# A nanobody against a DALR domain protein from Dreissena polymorpha

The chemical problem at this site was to cover exposed aromatic and aliphatic side chains while accommodating the charged and polar groups mixed among them. That largely helical surface belongs to the DALR anticodon binding domain-containing protein of Dreissena polymorpha, and the binder was a nanobody of 115 residues. All structures and binding outcomes here were computed, not measured.

Target sequence: MYNCARLATLFEHFQQAVLDGTYPDLPELEEVDFSMLKEEQEWELLFAYVATFPDLVKQTVEDFITAGSVAVSINTHKVCQMLGTLCRCLSSYYSRFHILGESRDHLYPQMFARLYLLKAVHQVMVNSLHLLGITPQNQL

Starting nanobody: QVQLQESGGGLVQAGGSLRLSCAVSGITFSIGARYWYRQAPGKQRELVAIIAYNGLSRYADSAKGRFTISRDNTKNTVYLQMDNLKPEDTAVYYCNALDLGDRYWGQGTQVTVSS

Predicted structure:
Amino acid sequence: MYNCARLATLFEHFQQAVLDGTYPDLPELEEVDFSMLKEEQEWELLFAYVATFPDLVKQTVEDFITAGSVAVSINTHKVCQMLGTLCRCLSSYYSRFHILGESRDHLYPQMFARLYLLKAVHQVMVNSLHLLGITPQNQL
Amino acid sequence: QVQLQESGGGLVQAGGSLRLSCAVSGITFSIGARYWYRQAPGKQRELVAIIAYNGLSRYADSAKGRFTISRDNTKNTVYLQMDNLKPEDTAVYYCNALDLGDRYWGQGTQVTVSS
Repeated sequence: MYNCARLATLFEHFQQAVLDGTYPDLPELEEVDFSMLKEEQEWELLFAYVATFPDLVKQTVEDFITAGSVAVSINTHKVCQMLGTLCRCLSSYYSRFHILGESRDHLYPQMFARLYLLKAVHQVMVNSLHLLGITPQNQL
Repeated sequence: QVQLQESGGGLVQAGGSLRLSCAVSGITFSIGARYWYRQAPGKQRELVAIIAYNGLSRYADSAKGRFTISRDNTKNTVYLQMDNLKPEDTAVYYCNALDLGDRYWGQGTQVTVSS
């Protein structure tokens, strides 16, 4: 919850800086150089959480259809655990790195890659909260 | 308890190949990513490769084109295929997993590449 608001605030700050002329606008996803994500925490956010999330959702849905309320409760627990560890990873990353840095051309490729990574992390967090909201209604 | 057991290390001539395996047991979050690290004598431990549950992977620059990470999700086992080995690849190789926010390491397996 707090981390969702933190990321939303980050994106608002970026957009204000674009309007003020401090930064160029975010390029299209296809133009971003993701090799600029060099930190181990960035690899973890991407591969442990973002890339894993579709499989977690698939398992949650399959268990709901097949096994009933007990299986759904187990998958809700895994979603909560994933969200908790993601939040800790994100908090550590955010405290160590300035996402919105100096307005210099050679720094923009890394900033853009980080912004897109954090947009994906934010989407995983939003979707996790929606899944938990749906899941408690099916939980016995 | 989470346990990771590496195997497949050994002594190999430069240009040779080795395949490392890591069996994982006791893990709660089995769909998480898996990692290979290495530590050469006198150097810091470095991340070599990472693989997501769906097979998406990334490599350190020193490993690209020579190493391949893979996983068998039904066996909860991760592999590192190492081809065209160089003396610089000599290190203890560790597999690693994150479970519930805590990072777990295997005991390591020694890889020695002679010139």

Numbering runs sequentially along each chain, not by an antibody scheme. Initially, the binder's L47, I50, L56 and R58 gathered around the target's W43 and F47. The binder's Y37 hydrogen-bonded to target E40, and its R103 formed a salt bridge with target E44. Each mutant was made from, and compared with, the best design so far, called the incumbent.

## 1. Positions 54 and 58

Under N to K at position 54 and R to Y at position 58, both in CDR2, the predicted interface became much weaker. Binder R58 had lain against target W43 and F47 and hydrogen-bonded to the backbone of target S35 and L37, while binder N54 only grazed target A51 and D55. The mutant had no reliable pose, and the two mutations could not be judged separately.

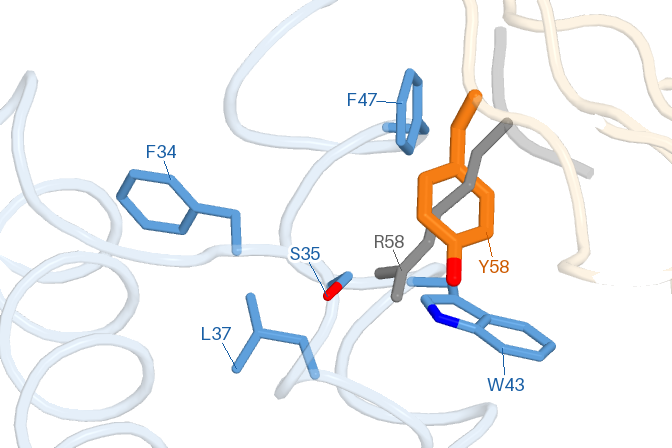
R to Y at position 58 near target S35, L37, W43 and F47, with the old side chain gray, the new one orange and target residues blue. Throughout, dashed lines are the polar contacts of just the one model drawn; a bond that most other predictions lack is treated as absent in the text.

## 2. Position 58

The prediction for R to V at position 58 alone was greatly weakened binding. Valine is short, branched and nonpolar, so it could offer neither arginine's reach nor its hydrogen bonds. No dependable pose emerged, which suggested that hydrophobicity was not enough beside the target's aromatic pair.

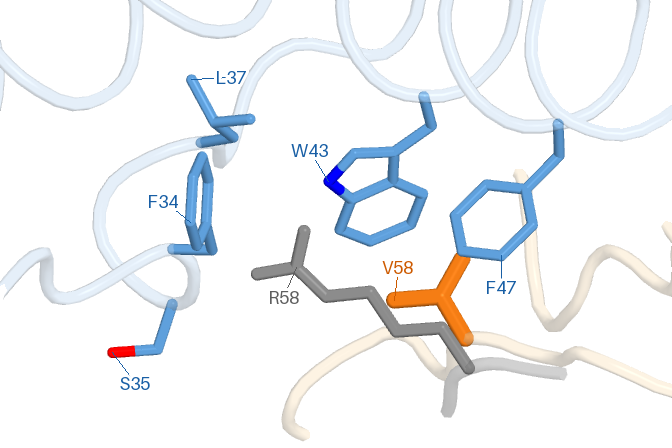
R to V at position 58, with target S35, L37, W43 and F47.

## 3. Positions 31 and 57

I to F at position 31 in CDR1, with S to A at position 57 in CDR2, disfavored binding in the model. Binder I31 had rested on target T52 and L56. Phenylalanine kept those contacts, reached target D55 and Q59, and added a backbone hydrogen bond to T52. Binder position 57 still only brushed target F47, which binder A33 now also met. These added contacts did not explain the decline.

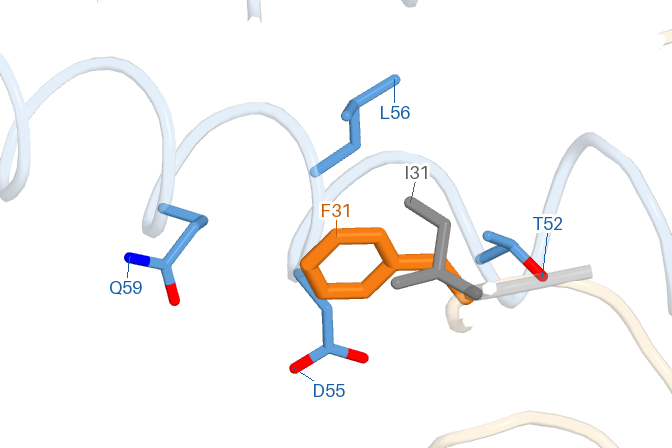
I to F at position 31, with target T52, D55, L56 and Q59.

## 4. Position 53

Against the incumbent, Y to T at position 53 in CDR2 was predicted to give a poorer binder. Threonine lay against target D55 as tyrosine had, but binder F29 lost its contact with target M82. The broad ring may have helped seat the neighboring loops in a way the smaller side chain could not.

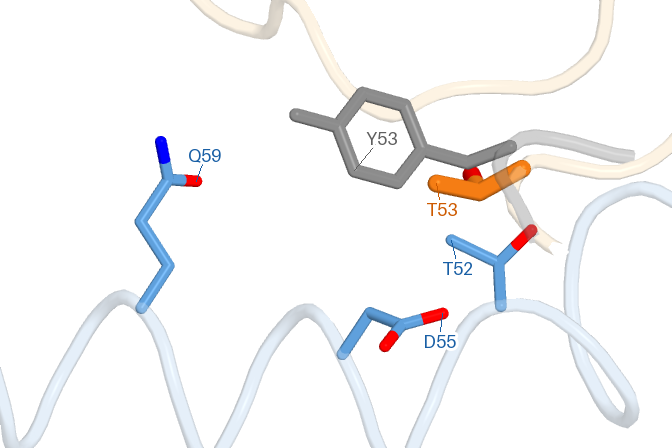
Y to T at position 53, with target T52, D55 and Q59.

## 5. Position 53

With Y to E at position 53, the computed interface became far weaker, and the binder could not be placed with confidence. The mutation removed the ring resting on target D55 and introduced a negative charge. Repulsion between carboxylates plausibly made this costlier than threonine.

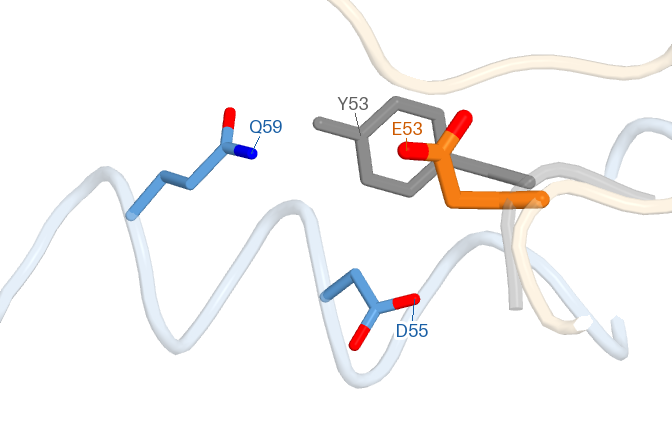
Y to E at position 53, with target D55 and Q59.

## 6. Positions 53 and 58

Y to K at position 53, together with R to M at position 58, was expected to weaken binding severely. Lysine might in principle pair with target D55, but no credible pose formed. The binder had lost both its ring at 53 and its polar group at 58, and either loss could have been responsible.

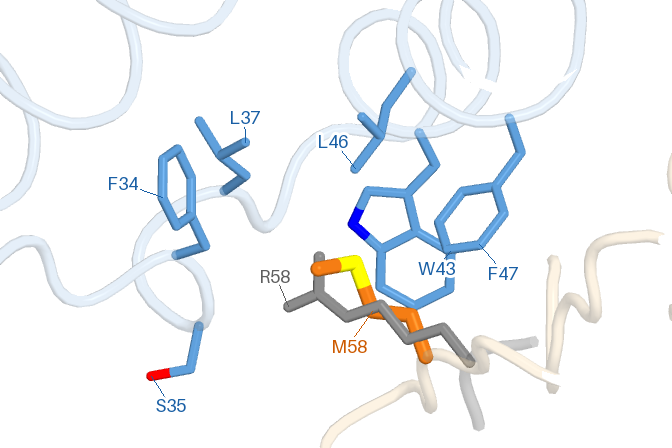
R to M at position 58, with target S35, L37, W43, L46 and F47.

## 7. Position 58

R to N at position 58 favored predicted binding, and this mutant became the incumbent. Asparagine stayed against target W43 and F47 but gave up the hydrogen bonds to the backbone of target S35 and L37, so those bonds were dispensable. A compact, flat amide may suit this partly exposed aromatic surface, covering it while remaining compatible with water.

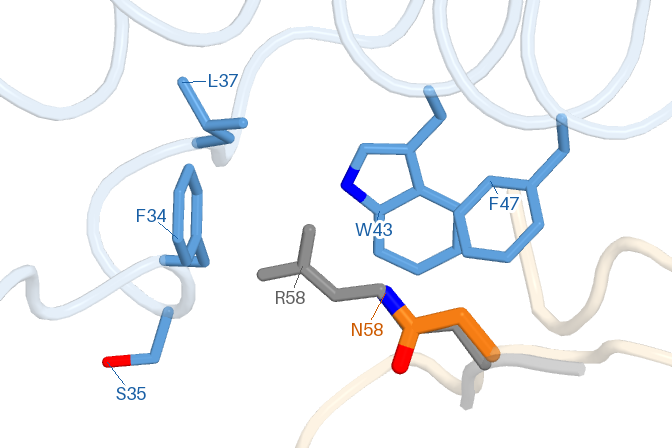
R to N at position 58, with target S35, L37, W43 and F47.

## 8. Positions 31 and 58

I to Y at position 31, with N to G at position 58, left a poorer binder by prediction. Tyrosine exchanged isoleucine's contacts with target T52 and L56 for target D55 and Q59, hydrogen-bonding to the latter. Glycine scarcely reached target W43 and F47. Both mutations thus gave up contact with hydrophobic surface, a possible reason for the decline.

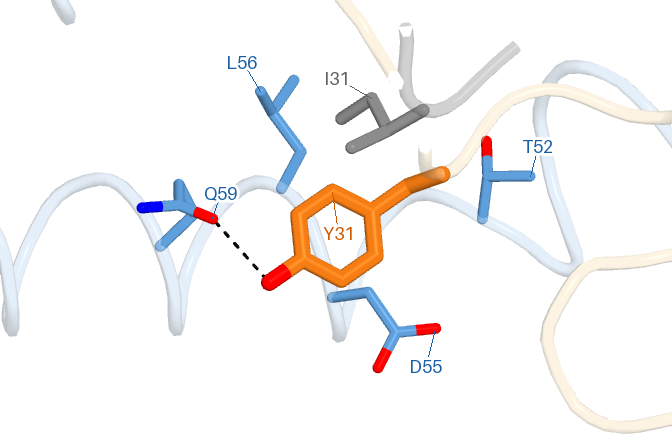
I to Y at position 31, with target T52, D55, L56 and Q59.

## 9. Positions 31 and 101

Under I to Y at position 31 and G to D at position 101 in CDR3, the modelled interface was weaker. Tyrosine again moved to target D55 and Q59. Aspartate only skimmed target Q81, T85 and R88, adding little to glycine and forming no salt bridge. New contacts of binder F29 with target L56 and binder L100 with target K78 did not compensate. Aromatics at binder position 31 had now accompanied three declines, though never alone.

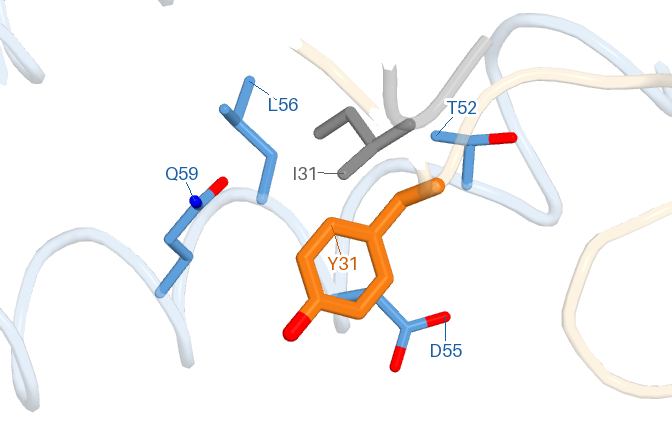
I to Y at position 31, with target T52, D55, L56 and Q59.

## 10. Position 58

The calculation indicated that N to F at position 58 weakened binding sharply. Stacking with target W43 and F47, where asparagine had sat, might have seemed natural, yet no trustworthy pose resulted. Taken with the valine mutant, this suggested that the position accommodated rigid, nonpolar groups poorly.

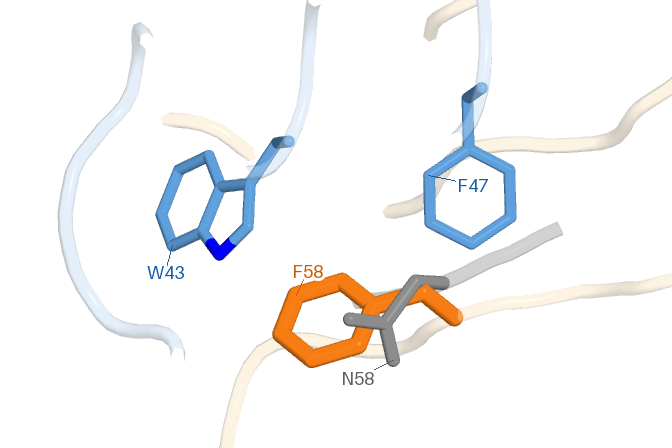
N to F at position 58, with target W43 and F47.

## 11. Positions 29 and 58

F to W at position 29 in CDR1, combined with N to F at position 58, strongly disfavored computed binding. Binder F29 had contacted target M82, but the mutant's placement was too uncertain to show what tryptophan did. Phenylalanine at 58 had already produced this outcome alone, so tryptophan could only be said not to rescue it.

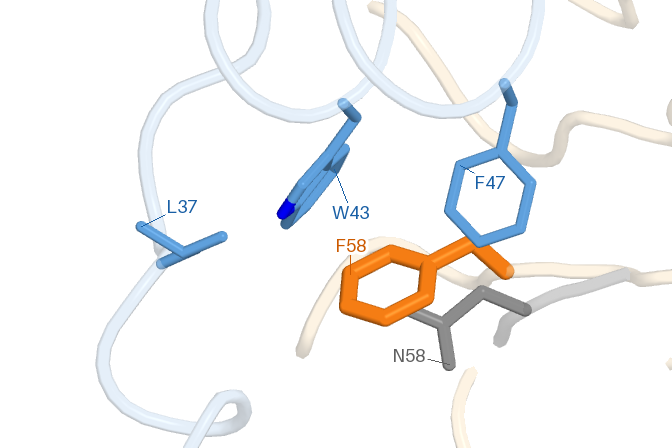
N to F at position 58, with target L37, W43 and F47.

## 12. Positions 57 and 100

S to G at position 57 and L to G at position 100 in CDR3 were predicted to make a better binder, and both were carried forward. Binder position 57 remained marginal to target F47. Position 100 largely withdrew from target Q81, and binder Y37 lost its hydrogen bond and packing with target E40. The contacts did not account for the gain, although glycine's backbone freedom may have eased either loop.

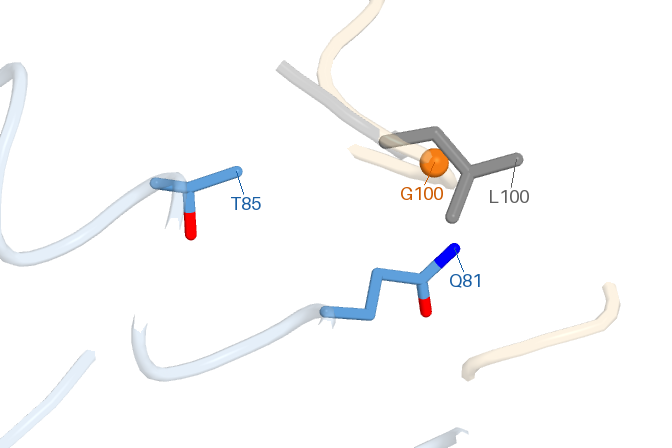
L to G at position 100, with target Q81 and T85.

## 13. Positions 59 and 101

With Y to M at position 59 in CDR2 and G to Y at position 101, the predicted interface grew stronger, giving a new incumbent. Methionine, like the tyrosine before it, hardly met target W43. Where binder G101 had only grazed target T85 and R88, Y101 lay across target Q81, G84 and T85 and made a backbone hydrogen bond to R88.

Binder Y35 also gained a hydrogen bond to target E44, and binder L98 settled on target T85. The target's G84, having no side chain, probably left room for a ring against the helix, though neither mutation was tested alone.

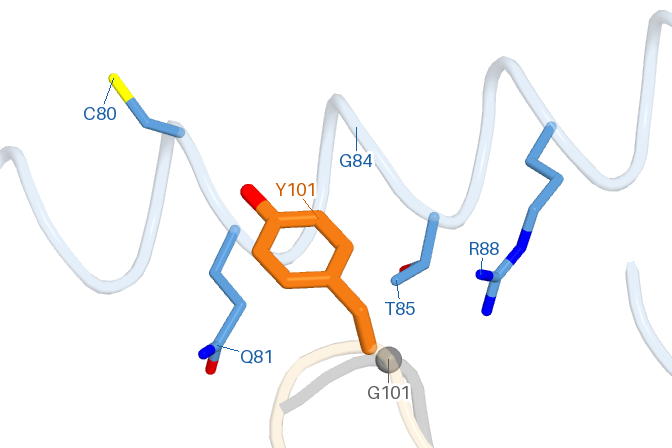
G to Y at position 101, with target Q81, G84, T85 and R88.

## 14. Positions 35 and 100

Y to N at position 35 in CDR1, with G to S at position 100, was expected to weaken binding greatly. Binder Y35 had hydrogen-bonded to target E44, whereas the shorter asparagine held no consistent contact. Serine, like glycine, only brushed target Q81 and T85. The lost bond was the visible explanation, but reduced CDR3 flexibility could also have contributed.

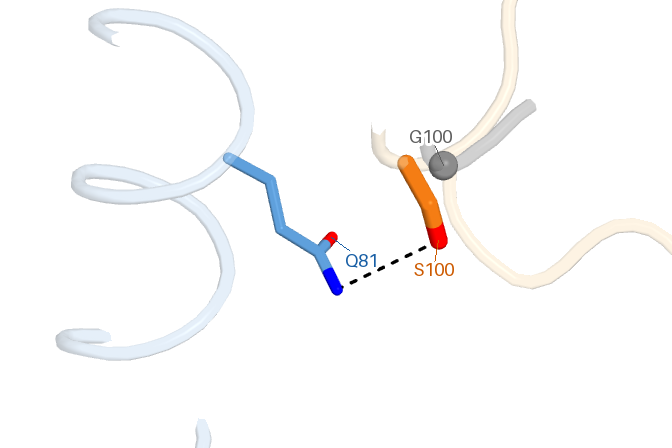
G to S at position 100, with target Q81.

## 15. Position 50

I to E at position 50 in CDR2 heavily disfavored modelled binding and left no convincing pose. Binder I50 had nestled against target W43 and F47. A carboxylate there would probably have to shed water against aromatic rings, with the acidic target E44 nearby.

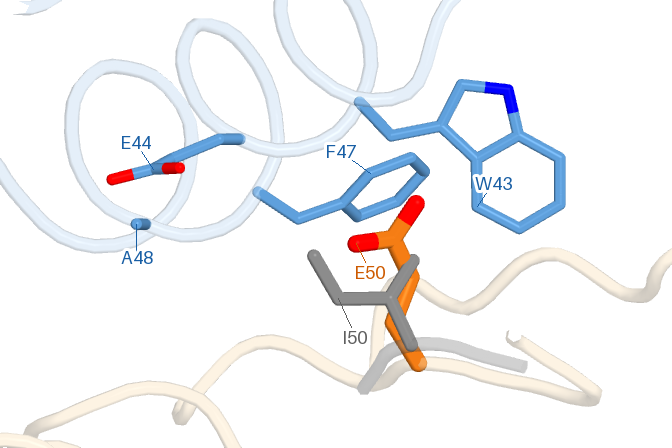
I to E at position 50, with target W43, E44, F47 and A48.

## 16. Positions 29 and 50

F to S at position 29, with I to R at position 50, gave a far poorer predicted binder with no settled pose. Serine removed the ring that by now rested on target L56, and arginine replaced the nonpolar cover on target W43 and F47. The result was consistent with position 50 disliking either charge, although the second mutation clouded that inference.

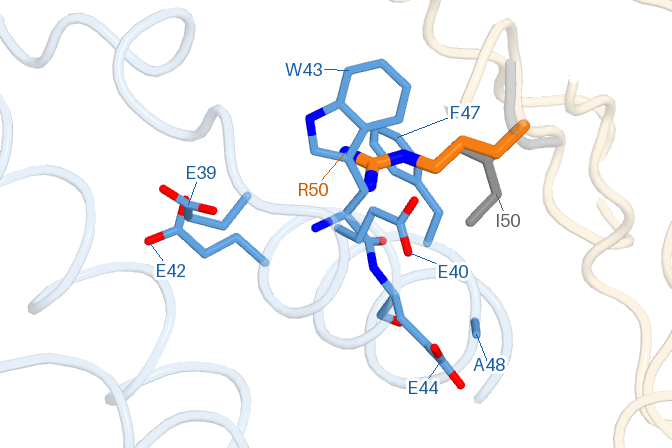
I to R at position 50, laid onto the earlier design's pose, with target E40, W43, E44 and F47.

## 17. Position 54

Under N to H at position 54, the computed interface became weaker. In the incumbent, binder N54 hydrogen-bonded to the backbone of target A51. Histidine instead leaned on target D55 and hydrogen-bonded to it. A bond to an exposed, mobile carboxylate may have been worth less than one to the fixed backbone.

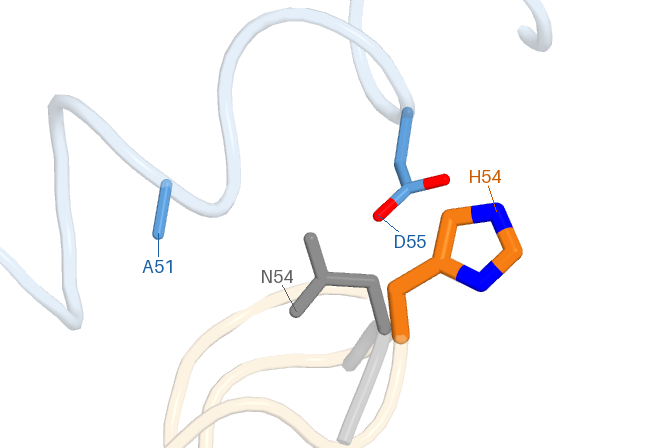
N to H at position 54, with target A51 and D55.

## The resulting design and what the target wants

Mutant 13 was the best overall, with a confidently modelled interface and much better predicted binding than the start. It carried G57, N58, M59, G100 and Y101.

Final nanobody: QVQLQESGGGLVQAGGSLRLSCAVSGITFSIGARYWYRQAPGKQRELVAIIAYNGLGNMADSAKGRFTISRDNTKNTVYLQMDNLKPEDTAVYYCNALDGYDRYWGQGTQVTVSS

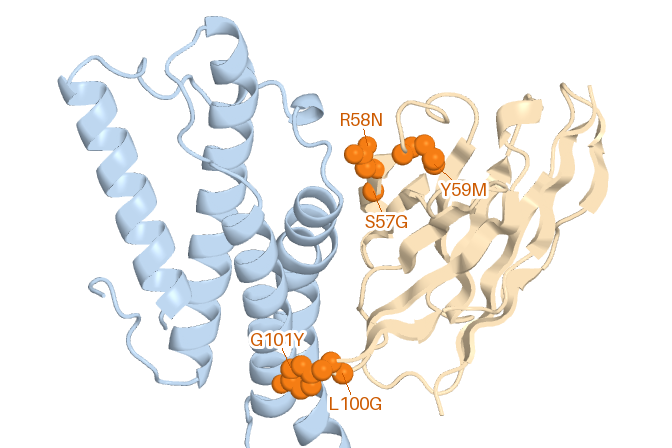
The whole final complex, with the target pale blue, the binder pale orange and side chains differing from the start as orange spheres.

The predictions favored covering target W43 and F47 with the binder's nonpolar I50 and compact, polar N58, flanked by L47 and L56. They also favored keeping the binder's Y53 ring on target D55, its N54 amide at the backbone of target A51, and F29 and I31 on target L56. In CDR3, the favored arrangement put a flexible G100 beside a Y101 ring on target Q81, G84 and T85, although both came from paired mutations.

The target's charges were met by side chains long enough to reach them. In the final model, binder Y35 and R103 engaged target E44, binder Y37 was again bonded to target E40, and binder D61 paired with target K38. Of these binder residues, only Y35 was ever mutated.

The clearest things to avoid in the binder, by prediction, were glutamate at 50 or 53, valine or phenylalanine at 58 and, less severely, threonine at 53 or histidine at 54. Paired mutations also cautioned against aromatics at 31, arginine at 50 and a shortened side chain at 35.